Q: What stands out on this target, a domain-sized stretch of the translational activator GCN1 from the mussel Dreissena polymorpha, and what binder does the work start from?
Target sequence: MFYADSLIPTVKKALCDPLPEVREAAASTFDSLHGNIGQRALDDILPDLLSRLGDNSEQSEHALDGLTQVMIVKSRIVLPYLVPQVQWEGVI
Starting binder, 68 residues: SKKRFLELPKIILQILLKKAPGIDADELKSFIKEIDKAIDNADDIDEEEFKRLFKEFKKIATKYVKYL

The predicted pose of the binder on its target:
């Protein structure tokens, strides 16, 4: 259907969808995408999702949930990637 | 704003508490409680307290992610 790299924009958008079932399905798709293209799934999706947490809107809450779903489905891969990138700079 | 930035570390620690074997559960639970207090008082936290919390978070989380 799609080349794996053409799916990245769709997964990024769906992880922040207003509907929680869409965010959950996007996390499952992320899991499959990582199995197919490896590190690119992390590099192309997770930093964007982290940056969306800074928005002062309901989109930031959707992004936090999408990120949570991704952390749950692929903890062993995602958490070691994210932990070094969690930081306080830019908050104050 | 400040609450959102503390919610991510809390979620990460909660996942570690459930999934990482060989952890000091009392250490994690105690630090999660500390983060919860910070979330409740987020408007009163200055830059130095944020820096301390995130430094401690990275120390604890880095230690435990390798056990996943």
């Amino acid at each position: 259907m799609f080349y794996a790299d053409s799916l990245i924009p769709t997964v990024k958008k769906a992880l922040c969808d207003p509907l929680p079932e869409v965010r959950e399905a996007a996390a499952s798709t992320f899991d499959s995408l990582h199995g197919n293209i490896g590190q690119r799934a992390l590099d192309d999706i997770l930093p964007d999702l982290l940056s969306r947490l800074g928005d002062n809107s309901e989109q930031s809450e959707h992004a936090l949930d999408g990120l949570t779903q991704v952390m749950i489905v692929k903890s062993r891969i995602v958490l070691p990637y994210l932990v070094p990138q969690v930081q306080w700079e830019g908050v104050i | 704003s400040k609450k959102r930035f503390l919610e991510l570390p809390k979620i990460i620690l909660q996942i570690l508490l459930k999934k990482a074997p060989g952890i000091d559960a009392d250490e994690l639970k105690s630090f999660i409680k500390e983060i919860d207090k910070a979330i409740d008082n987020a408007d009163d936290i200055d830059e130095e307290e944020f820096k301390r919390l995130f430094k401690e978070f990275k120390k604890i989380a880095t230690k435990y992610v390798k056990y996943l």

A: The target's only tryptophan, W88, stands out: a broad aromatic surface in a loop, next to the charged E89. In the starting model, the binder's E47, K51 and F54, all on helix 3, lie against it. Nearby, the target's helices offer a greasy groove lined by L53, L64, L67, M71 and L79, which the binder's helix 1 fills with L8, I11, I12 and I15. Structures and outcomes alike are computed, not measured: each verdict on binding is a forecast drawn from scoring a modelled interface.

Q: The first round makes two substitutions, L to E at position 8 and D to E at position 46. L8 sits on helix 1, in the groove; D46 is in a loop and has no steady target contact. What is the outcome?

A: The pair is predicted to bind far more weakly, so the start remains the best design so far. L8 touches the target's L53, L64, L67, M71 and V86, all nonpolar. The likely problem is a negative charge placed among them, though the model finds no reliable pose for the variant and D46E changes alongside it.

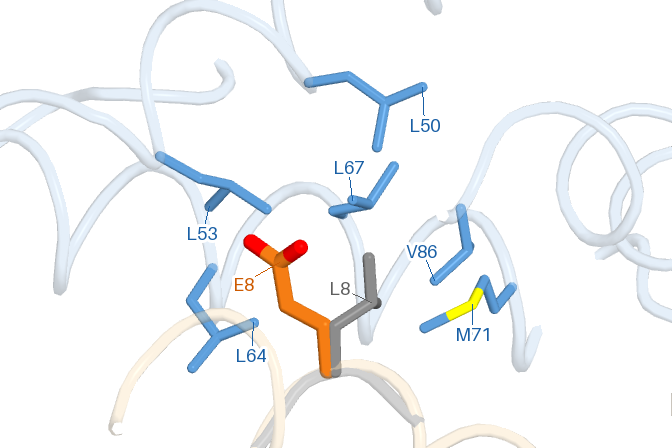
L to E at position 8, laid onto the earlier design's pose, with the old side chain in gray, the new one in orange and target residues including L53, L64, M71 and V86 in blue. Only one of the repeated predictions is pictured each time, with dashes for its possible hydrogen bonds; the discussion ignores those that don't recur across predictions.

Q: The next round combines F to S at position 5, in the loop before helix 1, with F to Y at position 50 on helix 3. How does it fare?

A: It scores above the start and becomes the best design so far, carrying S5 and Y50 forward. F5 had touched the target's G54 and V91; S5 has no steady contact. F50 had rested on V91 and I92, while Y50 keeps I92 and reaches W88. An aromatic ring with a polar hydroxyl plausibly suits this mixed rim, but the round doesn't separate the two changes.

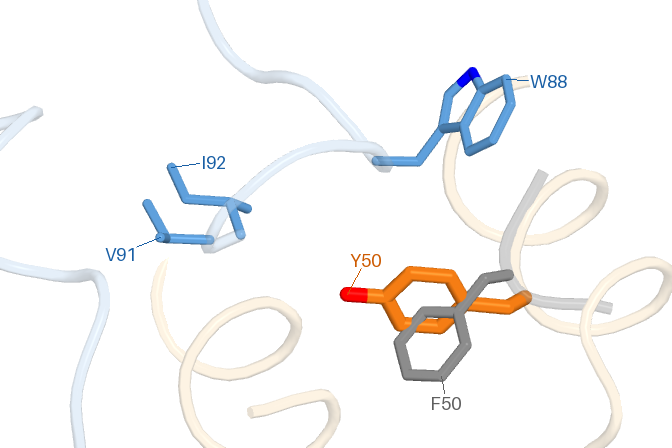
F to Y at position 50, beside the target's W88, V91 and I92.

Q: Now S to Y at position 1 and S back to F at position 5, both in that loop. S1 has a hydrogen bond to the target's N56. What happens?

A: This is expected to hurt, and by a large margin, so both serines stay. F5 gains contacts with W88, V91 and I92, but Y1 only grazes N56 and the hydrogen bond goes. On helix 3, K58 trades its bond to the backbone of V86 for one to Q87. The lost polar contacts may matter, yet they hardly account for so large a drop.

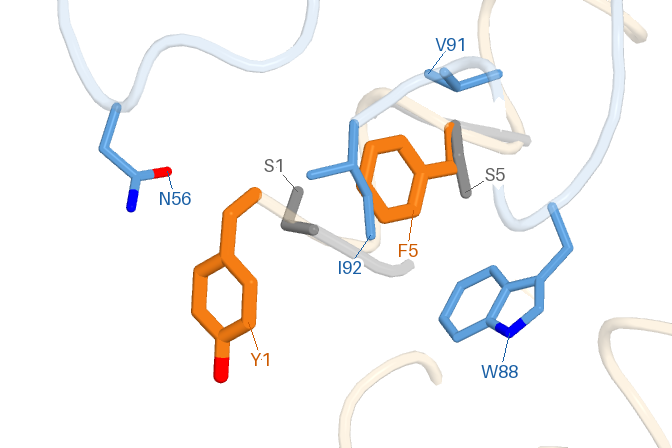
S to F at position 5 and S to Y at position 1, near the target's N56, W88, V91 and I92.

Q: Position 8 comes up again, as L to N, together with L to Y at position 68, the binder's last residue. L68 lies on the target's S75, R76 and L79. What is the forecast?

A: The forecast is a far weaker binder, and the best design so far is unchanged. Asparagine is uncharged but polar, so it is probably a poor match for the groove. As with glutamate there, no trustworthy pose emerges, so neither new residue's contacts can be read, and the blame can't be divided.

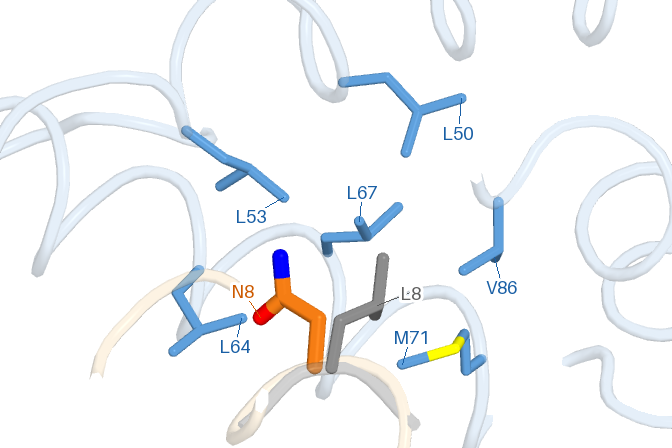
L to N at position 8, laid onto the earlier design's pose, with the target's L53, L64, L67, M71 and V86.

Q: What of F to Y at position 57, on helix 3 against the target's V83 and V86, with L to G at position 68?

A: Predicted affinity falls, and neither substitution is kept. Y57 holds both valines and adds a hydrogen bond to the backbone of V83. G68, with no side chain to offer, merely brushes S75 and R76, and helix 1 loses contacts too: E7 with L64, and L8 and I11 with M71. The losses at the tail and groove probably outweigh the new bond.

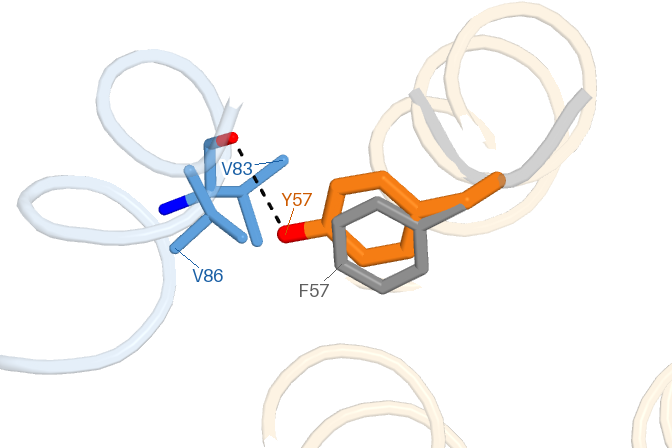
F to Y at position 57, facing the target's V83 and V86.

Q: Next, two helix 3 substitutions: F to Y at position 54 and K to L at position 58. F54 touches the target's V86, Q87 and W88; K58 hydrogen-bonds to the backbone of P84 and V86. Does the pair hold up?

A: It scores below the best design so far, which stands. Y54 keeps only W88. L58 finds V83 but can't form hydrogen bonds through its side chain, so both of K58's are gone. That loss is a plausible cause, with the thinner contact at 54 perhaps adding to it.

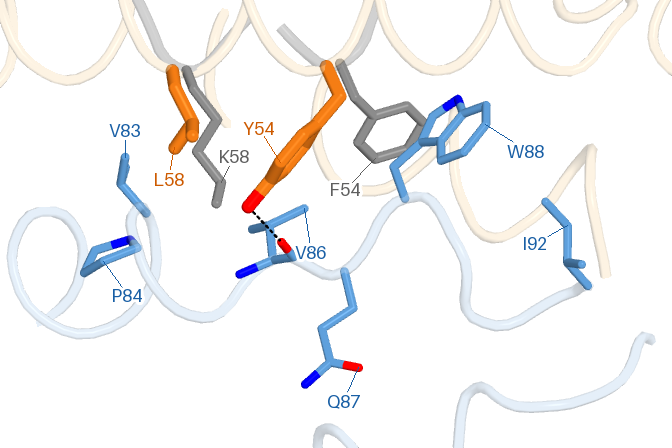
F to Y at position 54 and K to L at position 58, with the target's V83, P84, V86, Q87 and W88.

Q: L to I at position 16, late on helix 1 and against the target's L79, now joins L to Q at position 68. What is predicted?

A: Weaker binding, so both leucines remain. I16 hardly meets L79, and Q68 keeps R76 but drops S75 and L79. L8 and I11 lose M71, and I15 loses L79, while K58 gains a hydrogen bond to the backbone of V83. Less nonpolar contact around L79 fits the result.

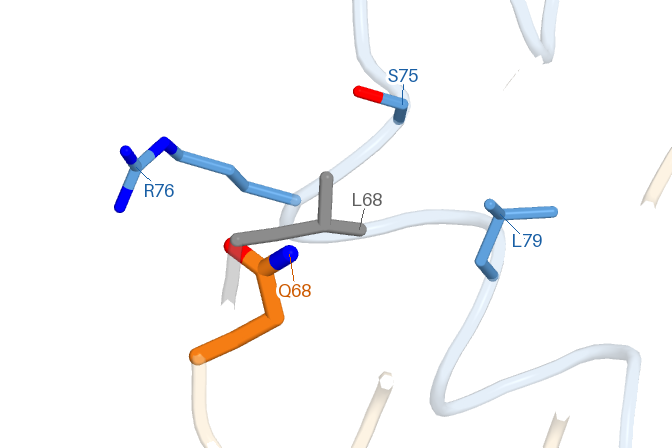
L to Q at position 68, near the target's S75, R76 and L79.

Q: Another pair: I to L at position 11 on helix 1, over the target's L64, T68 and M71, and L to D at position 68. How does it rank?

A: Far below the best design so far, which is retained. L11 keeps all three of its contacts, but D68 barely reaches R76, and L8 loses L64, L67 and M71. New contacts from K19 to S75 and from Y50 and K55 to W88 don't make up for this. An acidic residue near R76 might look attractive, but here it seems a poor replacement for leucine's nonpolar contact.

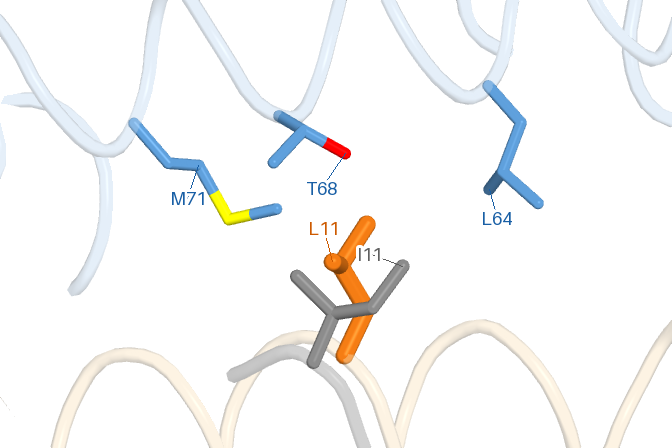
I to L at position 11, over the target's L64, T68 and M71.

Q: The next two are small changes: I to V at position 12 on helix 1, against the target's M71 and L79, and T to I at position 62 on helix 3, just grazing V83. Is there any effect?

A: Yes, the pair is expected to reduce affinity, and it is set aside. The contacts don't explain why: V12 still touches M71 and L79, and I62 grazes V83 as threonine did. Valine is slightly smaller than isoleucine, so looser filling is possible, but that is a guess.

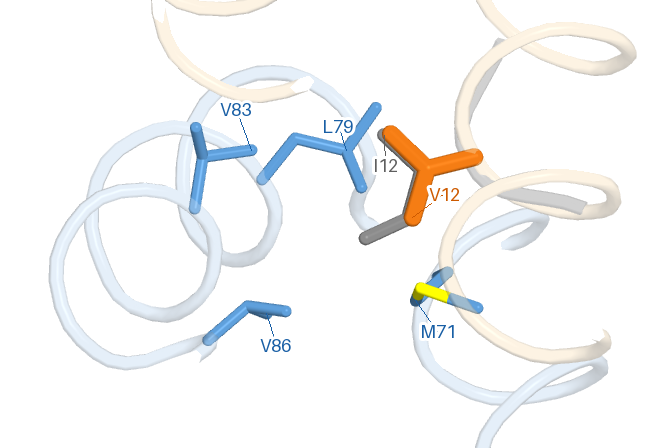
I to V at position 12, near the target's M71, L79, V83 and V86.

Q: Then F to A at position 54 with L to M at position 68. What do they do?

A: Together they make next to no difference, and the best design so far keeps F54 and L68. A54 gives up V86 and Q87 but holds W88 and adds V91. M68 keeps S75, R76 and L79, and its backbone hydrogen-bonds to R76. K2 gains a backbone hydrogen bond to E89, and L6 and P9 reach W88 as K51 leaves it. Gains and losses may simply cancel.

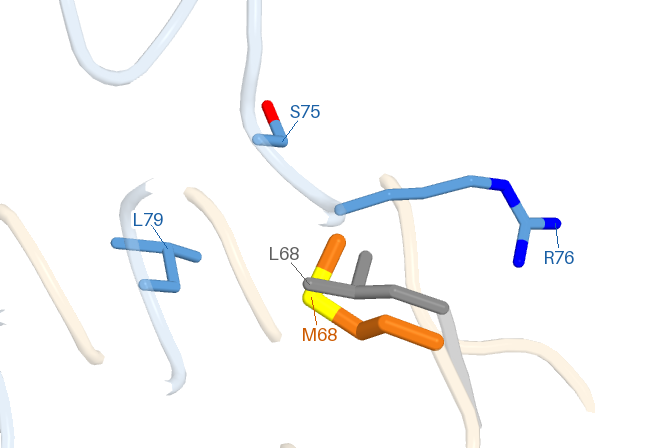
L to M at position 68, against the target's S75, R76 and L79.

Q: Here E becomes D at position 7, at the start of helix 1 near the target's L64, and K becomes H at position 58. What follows?

A: The pair is predicted to bind more tightly, so D7 and H58 enter the best design so far. D7, one carbon shorter, barely touches L64. H58 hydrogen-bonds to the backbone of V83 and V86 and still rests on P84. Histidine can both hydrogen-bond and offer a flat ring, which may suit this spot, though the E7D change isn't tested apart.

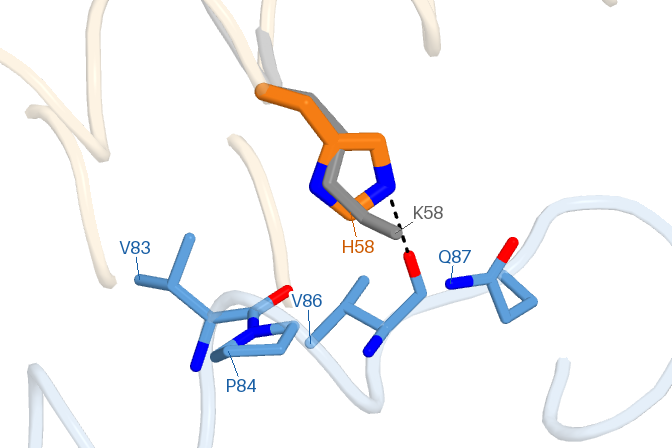
K to H at position 58, with the target's V83, P84, V86 and Q87.

Q: With those in place, F to V at position 54 is paired with L to E at position 68. What is the verdict?

A: It is expected to hurt badly, and the best design so far stays put. V54 keeps V86, Q87 and W88, whereas E68 has no steady contact at all. L8 loses L67 and M71, and I15 loses I72; D7 gains L64, and I12 gains L82 and V83. The likeliest weak point is the charged tail, which has given up leucine's nonpolar contacts.

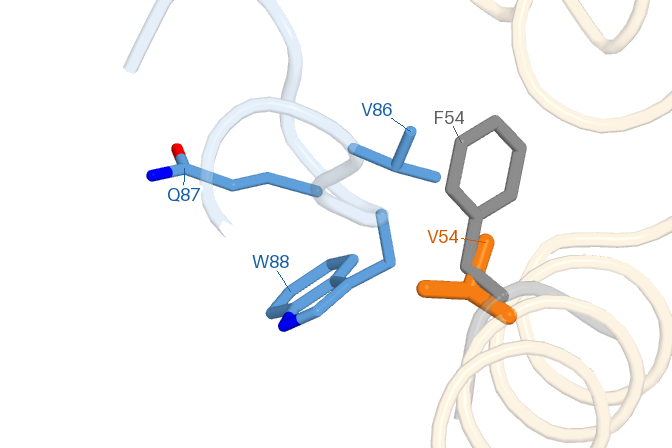
F to V at position 54, by the target's V86, Q87 and W88.

Q: Position 8 returns as L to A, alongside F to L at position 54. Does a small nonpolar residue serve in the groove?

A: Not by this forecast: the pair scores below the best design so far, and L8 and F54 stay. A8 only skims L53 and L64, losing L67, M71 and V86, and L54 keeps just W88. D7 gains L64 while I15 loses I72. Alanine is nonpolar but probably too small to fill the space.

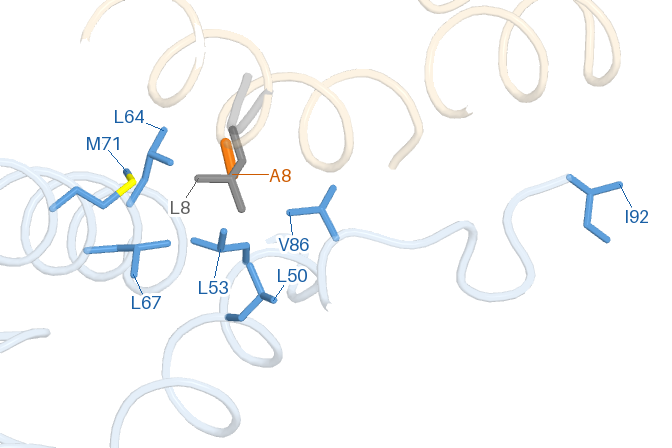
L to A at position 8, with the target's L53, L64, L67, M71 and V86.

Q: What about K to V at position 19, near the end of helix 1, with L to V at position 68? K19 hydrogen-bonds to S75 and to the backbone of I72 on the target.

A: Predicted binding weakens, and both substitutions are dropped. V19 can't replace either hydrogen bond and scarcely touches S75. V68 keeps S75 and R76, with a backbone hydrogen bond to R76, but loses L79. I11 also parts from M71, and I15 from L79. The missing polar bonds are a reasonable suspect, though not an isolated one.

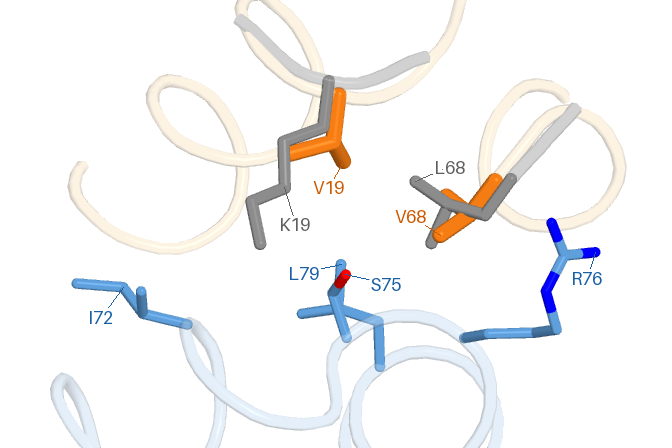
L to V at position 68 and K to V at position 19, near the target's I72, S75, R76 and L79.

Q: Two more on helix 3: K to I at position 51, beside the target's W88, and F to R at position 57, against V83 and V86. How do they do?

A: The result is a much weaker predicted binder, and K51 and F57 are kept. Neither new residue holds a steady contact. E47 loses W88, and F54 loses both V86 and W88, while D7 gains L64. A positive charge facing two valines is probably unfavorable, but K51I may contribute.

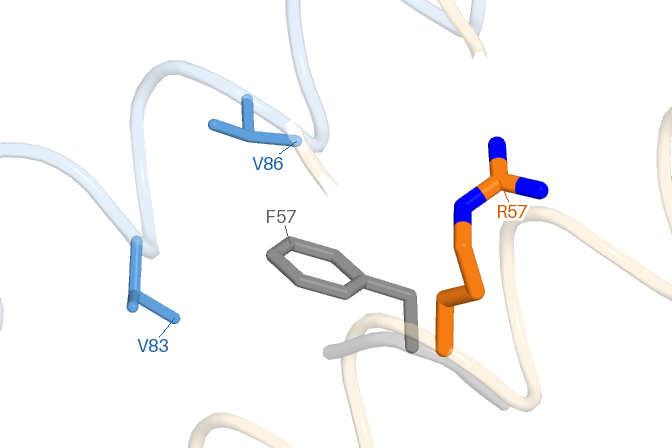
F to R at position 57, facing the target's V83 and V86.

Q: And S to P at position 5, which only grazes the target's I92, with F to W at position 57?

A: This round is expected to enhance affinity, and P5 and W57 join the best design so far. P5 now rests on W88, and W57 keeps V83 and V86. L8 gains L53, but I11 loses M71, F54 loses V86, and E47 comes close to the like-charged E89. A larger aromatic over the valines and a nonpolar contact on W88 both fit the gain, and neither can claim it alone.

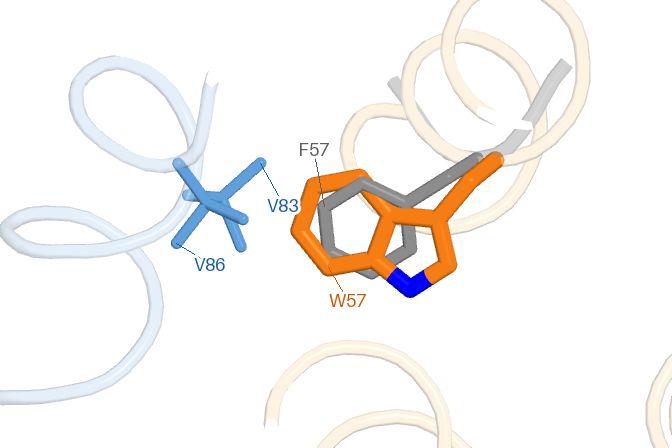
F to W at position 57, over the target's V83 and V86.

Q: Which design ends up on top?

A: The one from that round, predicted to bind far more tightly than the start. It differs by F5P, E7D, F50Y, F57W and K58H.
Final design: SKKRPLDLPKIILQILLKKAPGIDADELKSFIKEIDKAIDNADDIDEEEYKRLFKEWHKIATKYVKYL

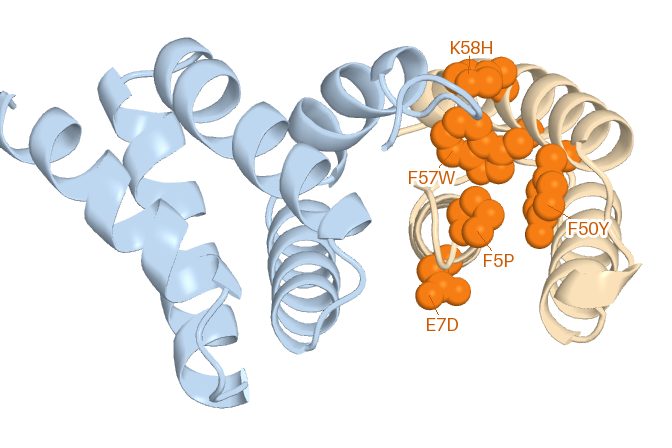
The whole final complex, target in pale blue and binder in pale orange, with side chains that differ from the start as orange spheres.

Q: What, then, does this target want from a binder?

A: The predictions favor a large nonpolar residue at position 8, in the groove between L53, L64, L67, M71 and V86: glutamate, asparagine and alanine all fall short there, each with a partner change. Around it, I11, I12, I15 and L16 are best left alone, though their trials are also paired.

At position 68, leucine is the safe choice over S75, R76 and L79. Methionine comes out level in its pair, while every pair with glycine, valine, a polar or acidic residue, or tyrosine there does worse.

Over V83 and V86, position 57 favors a broad aromatic, with tryptophan in a winning pair and arginine in a very poor one. Position 58 wants a side chain that hydrogen-bonds to the target's backbone: lysine does this, histidine appears in a better pair, and leucine in a worse one. K19 plays a similar role at I72 and S75.

Around W88, tyrosine at 50 and proline at 5 belong to improved designs, and K51 also pairs its charge with E89. Position 54 is less clear, since alanine there costs nothing overall when paired with methionine at 68. What to avoid is charge in the groove or against the valines, lost backbone hydrogen bonds, and the assumption that more contacts mean better binding: phenylalanine restored at 5 gains several, yet its pair fares far worse.